Editing a nanobody against the twinfilin ADF-H domain

The target was the ADF-H domain of Drosophila melanogaster twinfilin: EQLAKVFGKAKNGKFRVIKVSIENEQLSCGATAETKKDWERDYDKLIGPLLEKDVPCYILYRLDAKIPLGYSWLLISWTPDTASIRQKMVYASTKATLKTEFGSAYITEELHATTLDECTLEGYR

The starting nanobody, numbered sequentially like the target, was: QLQLVESGGGLVQAGGSMRLSCAASRNIIDYAMGWHRQAPGKQRELVAKILDDGEIYADSVKGRFTISRDNTKNTVYLQMNSLKVEDTAVYYCAATPRYSLDKYWGQGTQVTVSS

The two are predicted to dock like this:
């Protein structure tokens, strides 16, 4: 499914989390999961399982805090130290494009993570 | 230590169905179990993962694939329906200990979808 359609569905409440990857130098949707509980209870159940040890990705995670456009979102840039230098550079340079395509006004929190501990709810806080 | 053996792959026509199995050499209760796939020239990607209280699916397979497990047989399944040529890949079973990103991998099983 095209990334723009996935983003639209997410903003309408269909998804709690979107995993975004870069394939062939383009952003693509890797995976999605729907809301189960509130954002705190869903956090550890959904985010960690989407990460790969050696592969960067972006995670867009819906928080339940409201903003004029709907709900606020957290952007996690997962860039593990074990990823190749090329992938680290590509993900670092592509983050602004992702924020523009998703809608920068929706993203109220950002996290740069290189370890699993940083991606837990406790690590977020 | 933990060994994973996939079976059930092969050739299938588009629109068809196929069921993959992953047999584990020991109890898998403390592992997050999942399926990944790798098409030629592409990165390995998550297909599905079974959690304590639900499942995660890749966007490309939602509504067509179902992951399940049989705890009495230490076996994980991937039911694949409405197969597309784009599903052609080597499919790998993976087991991940809690709070780790280190995975045990199977050897993989080829799935080829022809039009």
């Amino acid at each position: 499914e095209q990334l723009a359609k996935v983003f639209g569905k997410a903003k309408n409440g269909k998804f709690r989390v979107i995993k975004v990857s870069i394939e062939n130098e383009q952003l693509s949707c890797g995976a999605t999961a729907e809301t189960k509980k509130d954002w705190e209870r869903d956090y550890d159940k959904l985010i960690g399982p989407l990460l790969e040890k050696d592969v960067p990705c972006y995670i867009l995670y819906r928080l339940d805090a409201k903003i004029p456009l709907g709900y606020s979102w957290l952007l996690i840039s997962w860039t593990p130290d074990t990823a190749s230098i090329r992938q680290k550079m590509v993900y670092a340079s592509t983050k602004a494009t992702l924020k523009t395509e998703f809608g920068s006004a929706y993203i109220t929190e950002e996290l740069h993570a290189t370890t699993l501990d940083e991606c837990t709810l406790e690590g977020y806080r | 230590q933990l060994q994973l053996v996939e079976s059930g792959g092969g050739l299938v026509q588009a629109g068809g169905s196929m069921r993959l199995s992953c047999a584990a050499s020991r109890n898998i209760i403390d592992y997050a179990m999942g399926w990944h796939r790798q098409a030629p020239g592409k990165q390995r990607e998550l297909v599905a993962k079974i959690l304590d209280d639900g499942e995660i699916y890749a966007d490309s397979v939602k509504g067509r694939f179902t992951i399940s497990r049989d705890n009495t047989k230490n076996t994980v399944y991937l039911q694949m329906n409405s197969l597309k040529v784009e599903d052609t890949a080597v499919y790998y079973c993976a087991a991940t200990p809690r709070y780790s990103l280190d995975k045990y991998w199977g050897q993989g099983t080829q799935v080829t979808v022809s039009s």

All structures and outcomes here were computed, and none was confirmed by experiment.

Step 1 was L101I, which was predicted to destabilize the complex greatly. In the template, meaning the best design so far, Leu101 of CDR3 nestled against target Leu51, Lys53, Trp78 and Leu116. With isoleucine, the binder could not be placed reliably. Both side chains are hydrophobic, but isoleucine branches nearer the backbone, so shape probably mattered. The edit was dropped.

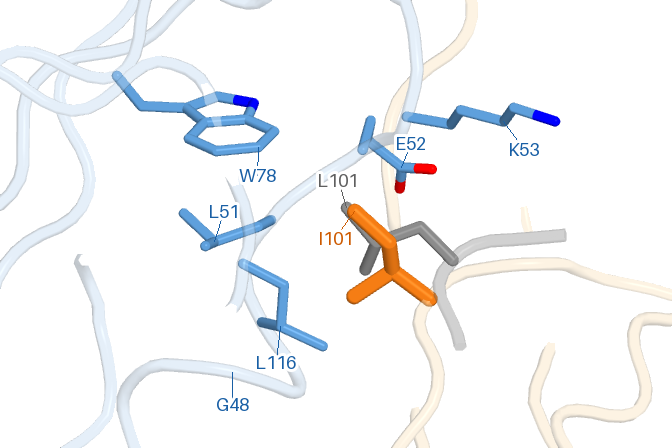
L101I is shown near target Leu51, Lys53, Trp78 and Leu116, with the old side chain gray, the new orange and target residues blue. In every panel, a dashed line is a polar contact in that particular model; the text follows the consensus of the predictions, so the two can differ.

In step 2, the binder with I28V+I29R+E55T roughly matched the template in predicted binding. CDR1 positions 28 and 29 made no lasting target contact before or after, and Thr55 in CDR2 only grazed target Lys36. Binder Asp53 gained a backbone hydrogen bond to that lysine, while binder Lys62 lost one to the backbone of target Thr32. The template stayed.

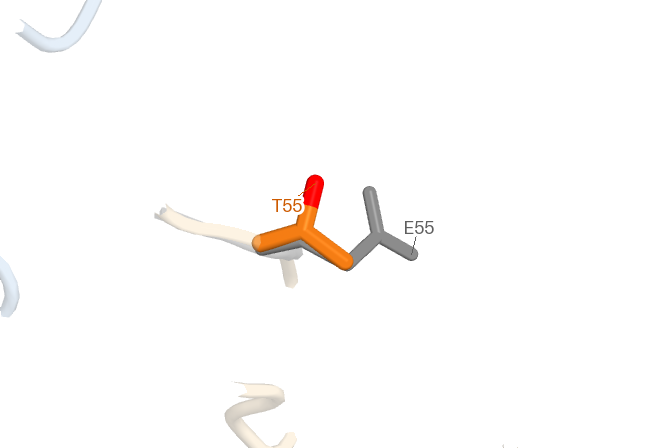
E55T is shown, with no target residue near enough to draw.

Step 3, I28V+I29A+E55T, seemed to disfavor the modelled complex relative to the template and was discarded. None of the replaced residues had held the target steadily, yet the binding mode became uncertain. Only alanine in place of arginine at position 29 separated this from step 2, and the contacts did not explain the difference.

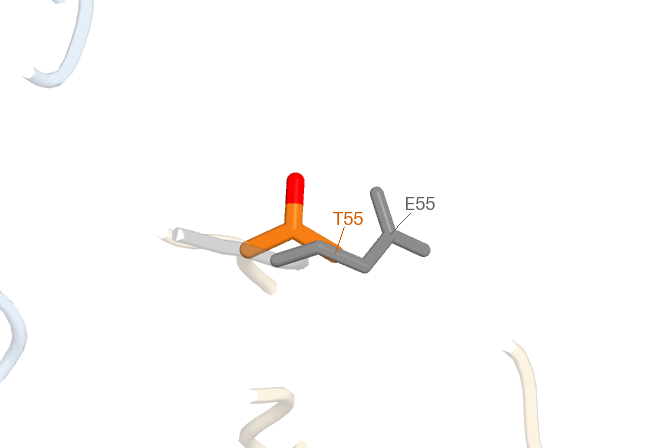
E55T appears with no target residue in drawing range.

In step 4, the binder bearing D53W+L101Y+D102E was predicted to engage the target far less tightly than the template. Binder Asp53 in CDR2 and Asp102 in CDR3 had formed salt bridges with target Lys45 and Lys53, respectively. No dependable arrangement remained, and the edits were rejected. Tyrosine may have crowded the patch that held Leu101, but no single edit could be blamed.

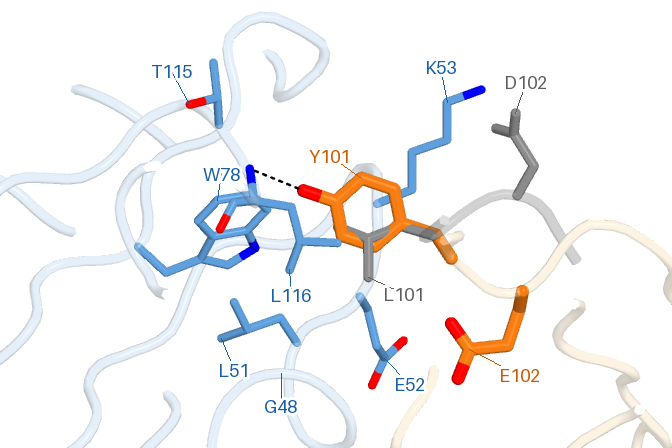
L101Y+D102E is shown beside target Leu51, Lys53, Trp78 and Leu116.

With G54D+I56M+A58T in step 5, the modelled complex seemed more loosely bound, so the template stood. In CDR2, Ile56 had rested on target Leu50, while Gly54 skimmed target Lys36 and Ala58 skimmed target Gly30 and Ala31. The variant had no trustworthy placement. Flexible methionine perhaps fitted less snugly than isoleucine, though either accompanying edit could have contributed.

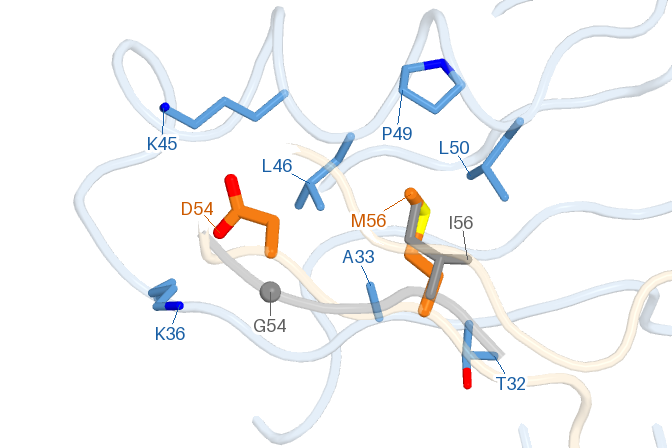
G54D+I56M is shown near target Lys36, Lys45, Leu46, Pro49 and Leu50.

For step 6, K49N+D53Q, the computed outcome was a much less stable complex. Lys49 in CDR2 had lain against target Pro49 and hydrogen bonded to its backbone. Asparagine probably lacked that reach, and neutral glutamine could not reproduce the salt bridge from Asp53 to target Lys45. No convincing interface emerged, and neither edit was kept.

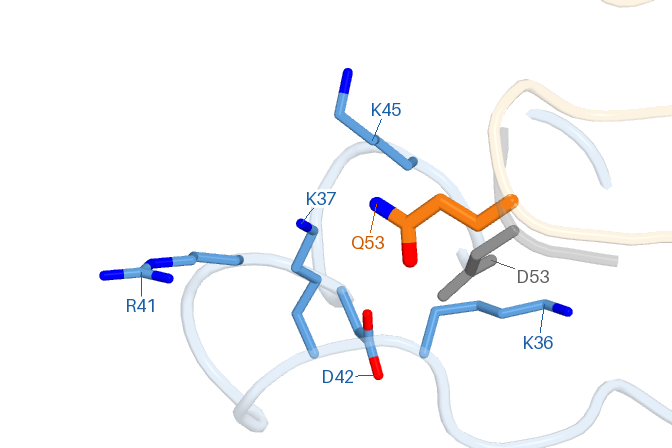
D53Q is shown near target Lys36, Lys37 and Lys45, with the old binder overlaid on the new pose.

In step 7, the binder with D53K+D102Q fell far short of the template in predicted binding and was set aside. Both aspartates had paired with target lysines, and without them the binder's position was unresolved. Reversing one charge and removing the other plausibly suited those positive partners poorly.

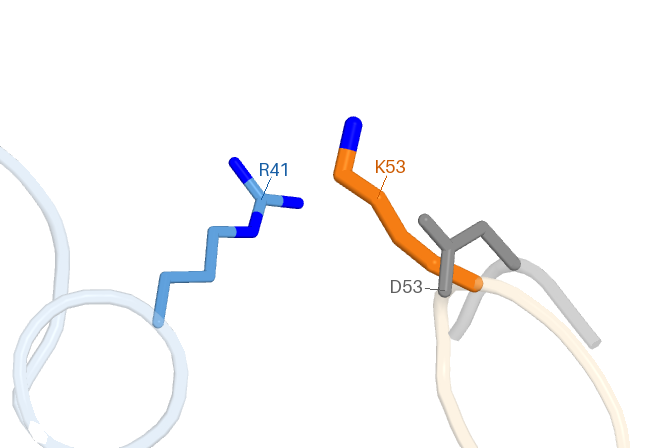
D53K is shown near target Arg41, with the old binder overlaid on the new pose.

Step 8, A32V+G54T, was predicted to favor complex formation strongly and became the template. Ala32 in CDR1 had lacked a steady partner, whereas valine reached target Pro49. In CDR2, Gly54 had only brushed target Lys36, whereas threonine settled against target Lys45 and Leu46. Both modest enlargements probably filled space, although their shares could not be separated.

Nearby, binder Asp52 gained a salt bridge to target Lys45, binder Leu51 packed against that same lysine, and binder Lys49 traded its packing on target Pro49 for a salt bridge to target Glu52. Framework His36 and Lys62 lost hydrogen bonds to the target.

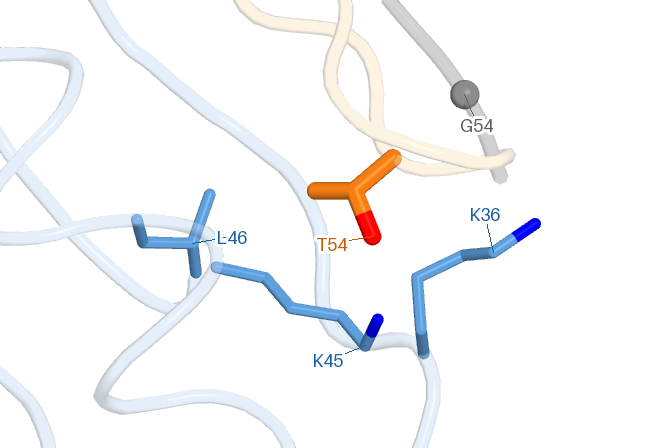
G54T is shown beside target Lys36, Lys45 and Leu46.

In step 9, the binder bearing K103E was expected to hold the target less tightly than the template. Lys103 in CDR3 had formed a salt bridge with target Glu52. Glutamate found no steady partner, and binder Lys49 also lost its bridge to Glu52. Losing these attractions was the likely cost, and the lysine was retained.

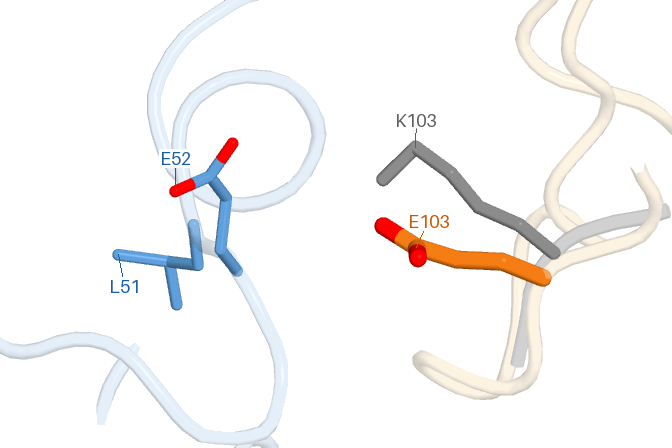
K103E is shown near target Leu51 and Glu52.

With R98Q in step 10, the modelled complex seemed more tightly bound. Arg98 in CDR3 had put a positive charge close to target Lys45. Glutamine, polar but uncharged, lightly touched target Asp44, and neighboring binder Tyr99 gained packing against target Thr120. Relief of repulsion was a reasonable explanation, and the edit joined the template.

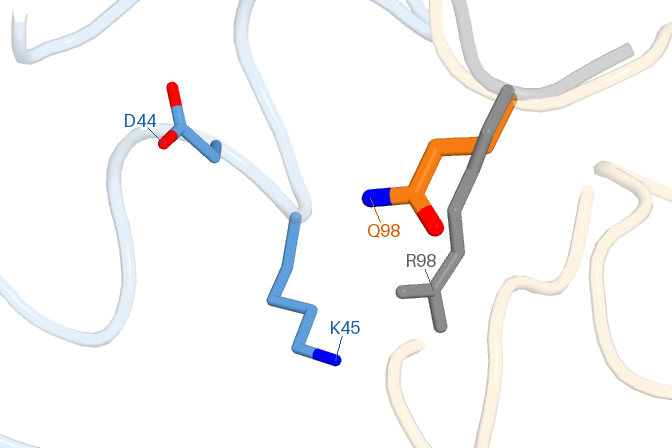
R98Q is shown near target Asp44 and Lys45.

Step 11, S100R+L101Q, destabilized the predicted complex and was not kept. CDR3 position 100 grazed target Leu116 with either side chain. Gln101 still leaned on target Lys53 but gave up leucine's contacts with target Leu51, Trp78 and Leu116, suggesting that a polar amide served this greasy patch poorly. Binder Asp102 also lost its salt bridge, and new packing by binder Asp53 and Tyr99 apparently did not compensate.

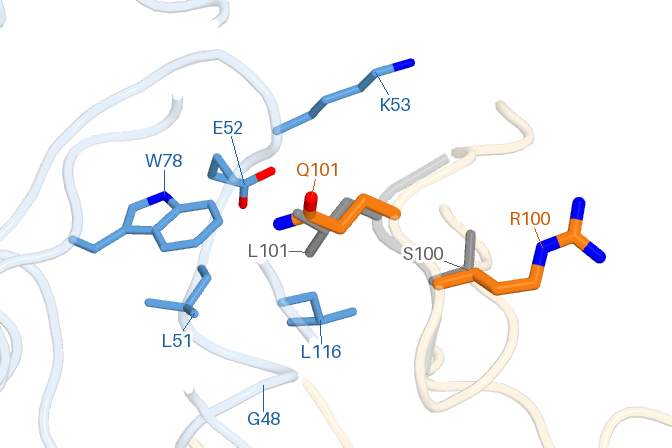
S100R+L101Q is shown beside target Leu51, Lys53, Trp78 and Leu116.

In step 12, the binder with D53M+T54E about equalled the template in computed binding. Met53 gave up the salt bridge and backbone hydrogen bond that Asp53 by then made with target Lys36. Glu54 kept threonine's packing, extended it to Lys36 and bridged to target Lys37, but lay near negatively charged target Asp42. Binder Asp52 moved its bridge from target Lys45 to Lys37. Gains and losses seemingly cancelled, and the template was unchanged.

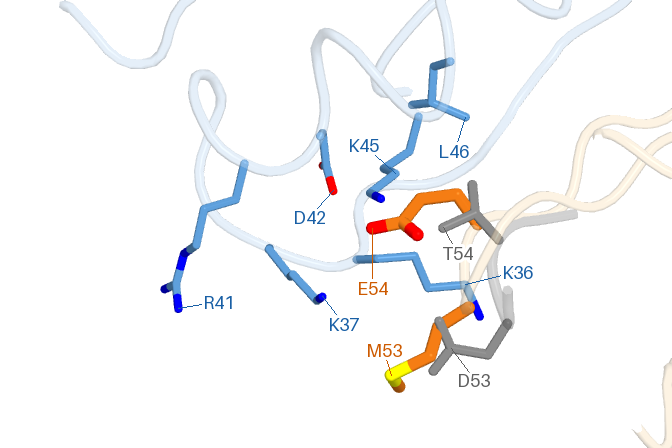
D53M+T54E is shown among target Lys36, Lys37, Asp42, Lys45 and Leu46.

Step 13, T54S+E55T+K103D, seemed to favor the modelled complex slightly, and all three edits were carried forward. Ser54 touched target Lys45 and Leu46 more lightly than threonine had, Thr55 added a faint touch on Leu46, and binder Asp53 gained packing against target Lys36. As in step 9, an acid at position 103 came with the loss of the salt bridges to target Glu52. The CDR2 edits may have offset this, but the contacts did not clearly explain the gain.

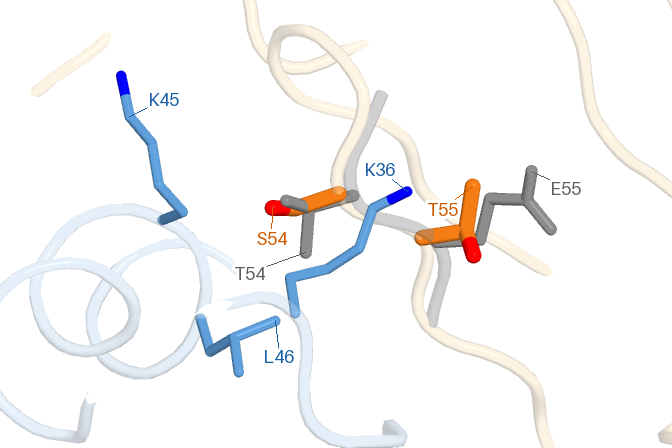
T54S+E55T is shown near target Lys36, Lys45 and Leu46.

In step 14, the binder bearing I28V+S54T+Q98R was predicted to grip the target much less tightly than the template and was rejected. Position 28 still made no steady contact. Thr54 regained packing against target Lys45 and Leu46, while binder Asp53 lost its packing on target Lys36 and framework Asp59 shifted from target Glu1 to Gln2. Arg98 again sat near target Lys45. Renewed repulsion would agree with step 10, although this step did not isolate it.

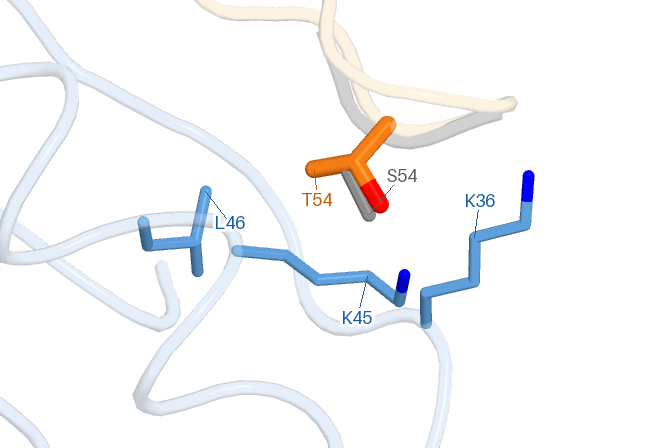
S54T is shown near target Lys36, Lys45 and Leu46.

With K49Y+I56W in step 15, the computed complex seemed far looser, and the template remained. Binder Lys49 had hydrogen bonded to the backbone of target Pro49, and binder Ile56 had fitted against target Leu46, Pro49 and Leu50. The variant could not be positioned with confidence, perhaps because the aromatic rings were too bulky for this helical surface.

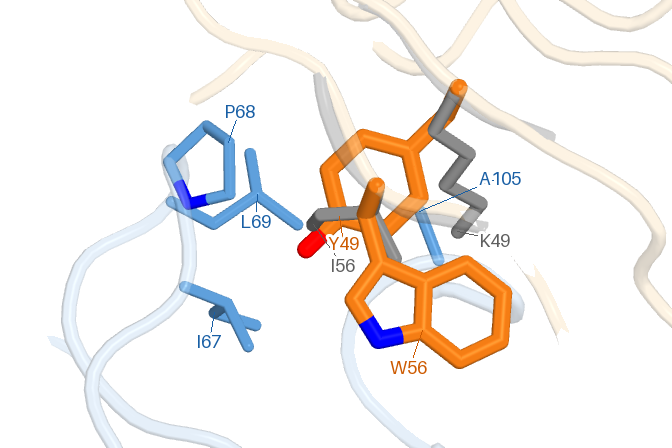
K49Y+I56W is shown near target Ile67, Pro68 and Leu69, with the old binder overlaid on the new pose.

For step 16, I56W+L101Y, the predicted outcome was a large loss of complex stability, and both edits were discarded. Ile56 in CDR2 and Leu101 in CDR3 had each occupied a hydrophobic patch on the target, and no reliable interface survived their replacement. Crowding was plausible, but neither aromatic edit was ever tried alone.

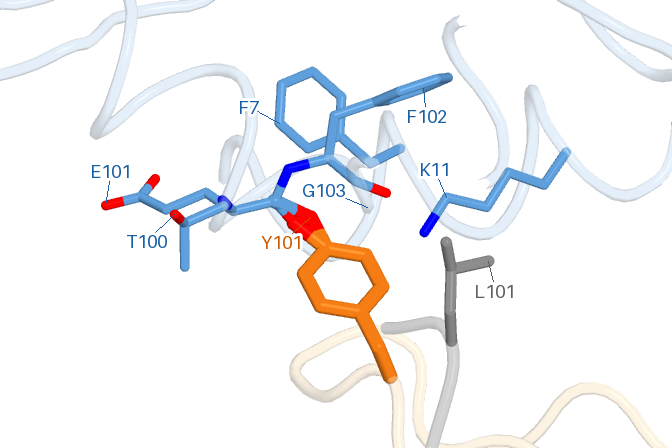
L101Y is shown near target Phe7, Lys11 and Phe102, with the old binder overlaid on the new pose.

The best design came from step 13, carried A32V+G54S+E55T+R98Q+K103D, and was predicted to bind far better than the start, with a confidently modelled interface: QLQLVESGGGLVQAGGSMRLSCAASRNIIDYVMGWHRQAPGKQRELVAKILDDSTIYADSVKGRFTISRDNTKNTVYLQMNSLKVEDTAVYYCAATPQYSLDDYWGQGTQVTVSS

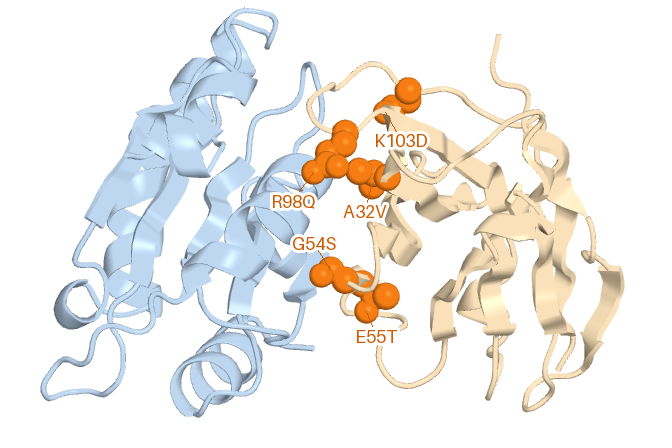
The whole final complex is shown with the target pale blue, the binder pale orange and side chains differing from the start as orange spheres.

The predictions favored well-fitted aliphatic side chains on two target patches: binder Leu101 against target Leu51, Lys53, Trp78 and Leu116, and binder Val32 and Ile56 around target Pro49. They also favored keeping polar partners around these patches, with binder Lys49 reaching the backbone of target Pro49, and binder Asp52, Asp53 and Asp102 meeting target Lys45, Lys36 and Lys53, respectively. Of these, Asp53 could be replaced without clear cost when Glu54 came with the change. Binder Leu51, Tyr57, Asp59, Lys62 and Tyr99 supplied further contacts but were never varied.

The preferred designs had a small hydroxyl side chain at binder position 54 and neutral glutamine at 98. The predictions argued against arginine at 98, glutamate at 103 on its own, and even a conservative replacement of Leu101. On the evidence of combined edits only, they also argued against bulky aromatics at binder positions 49, 56 and 101.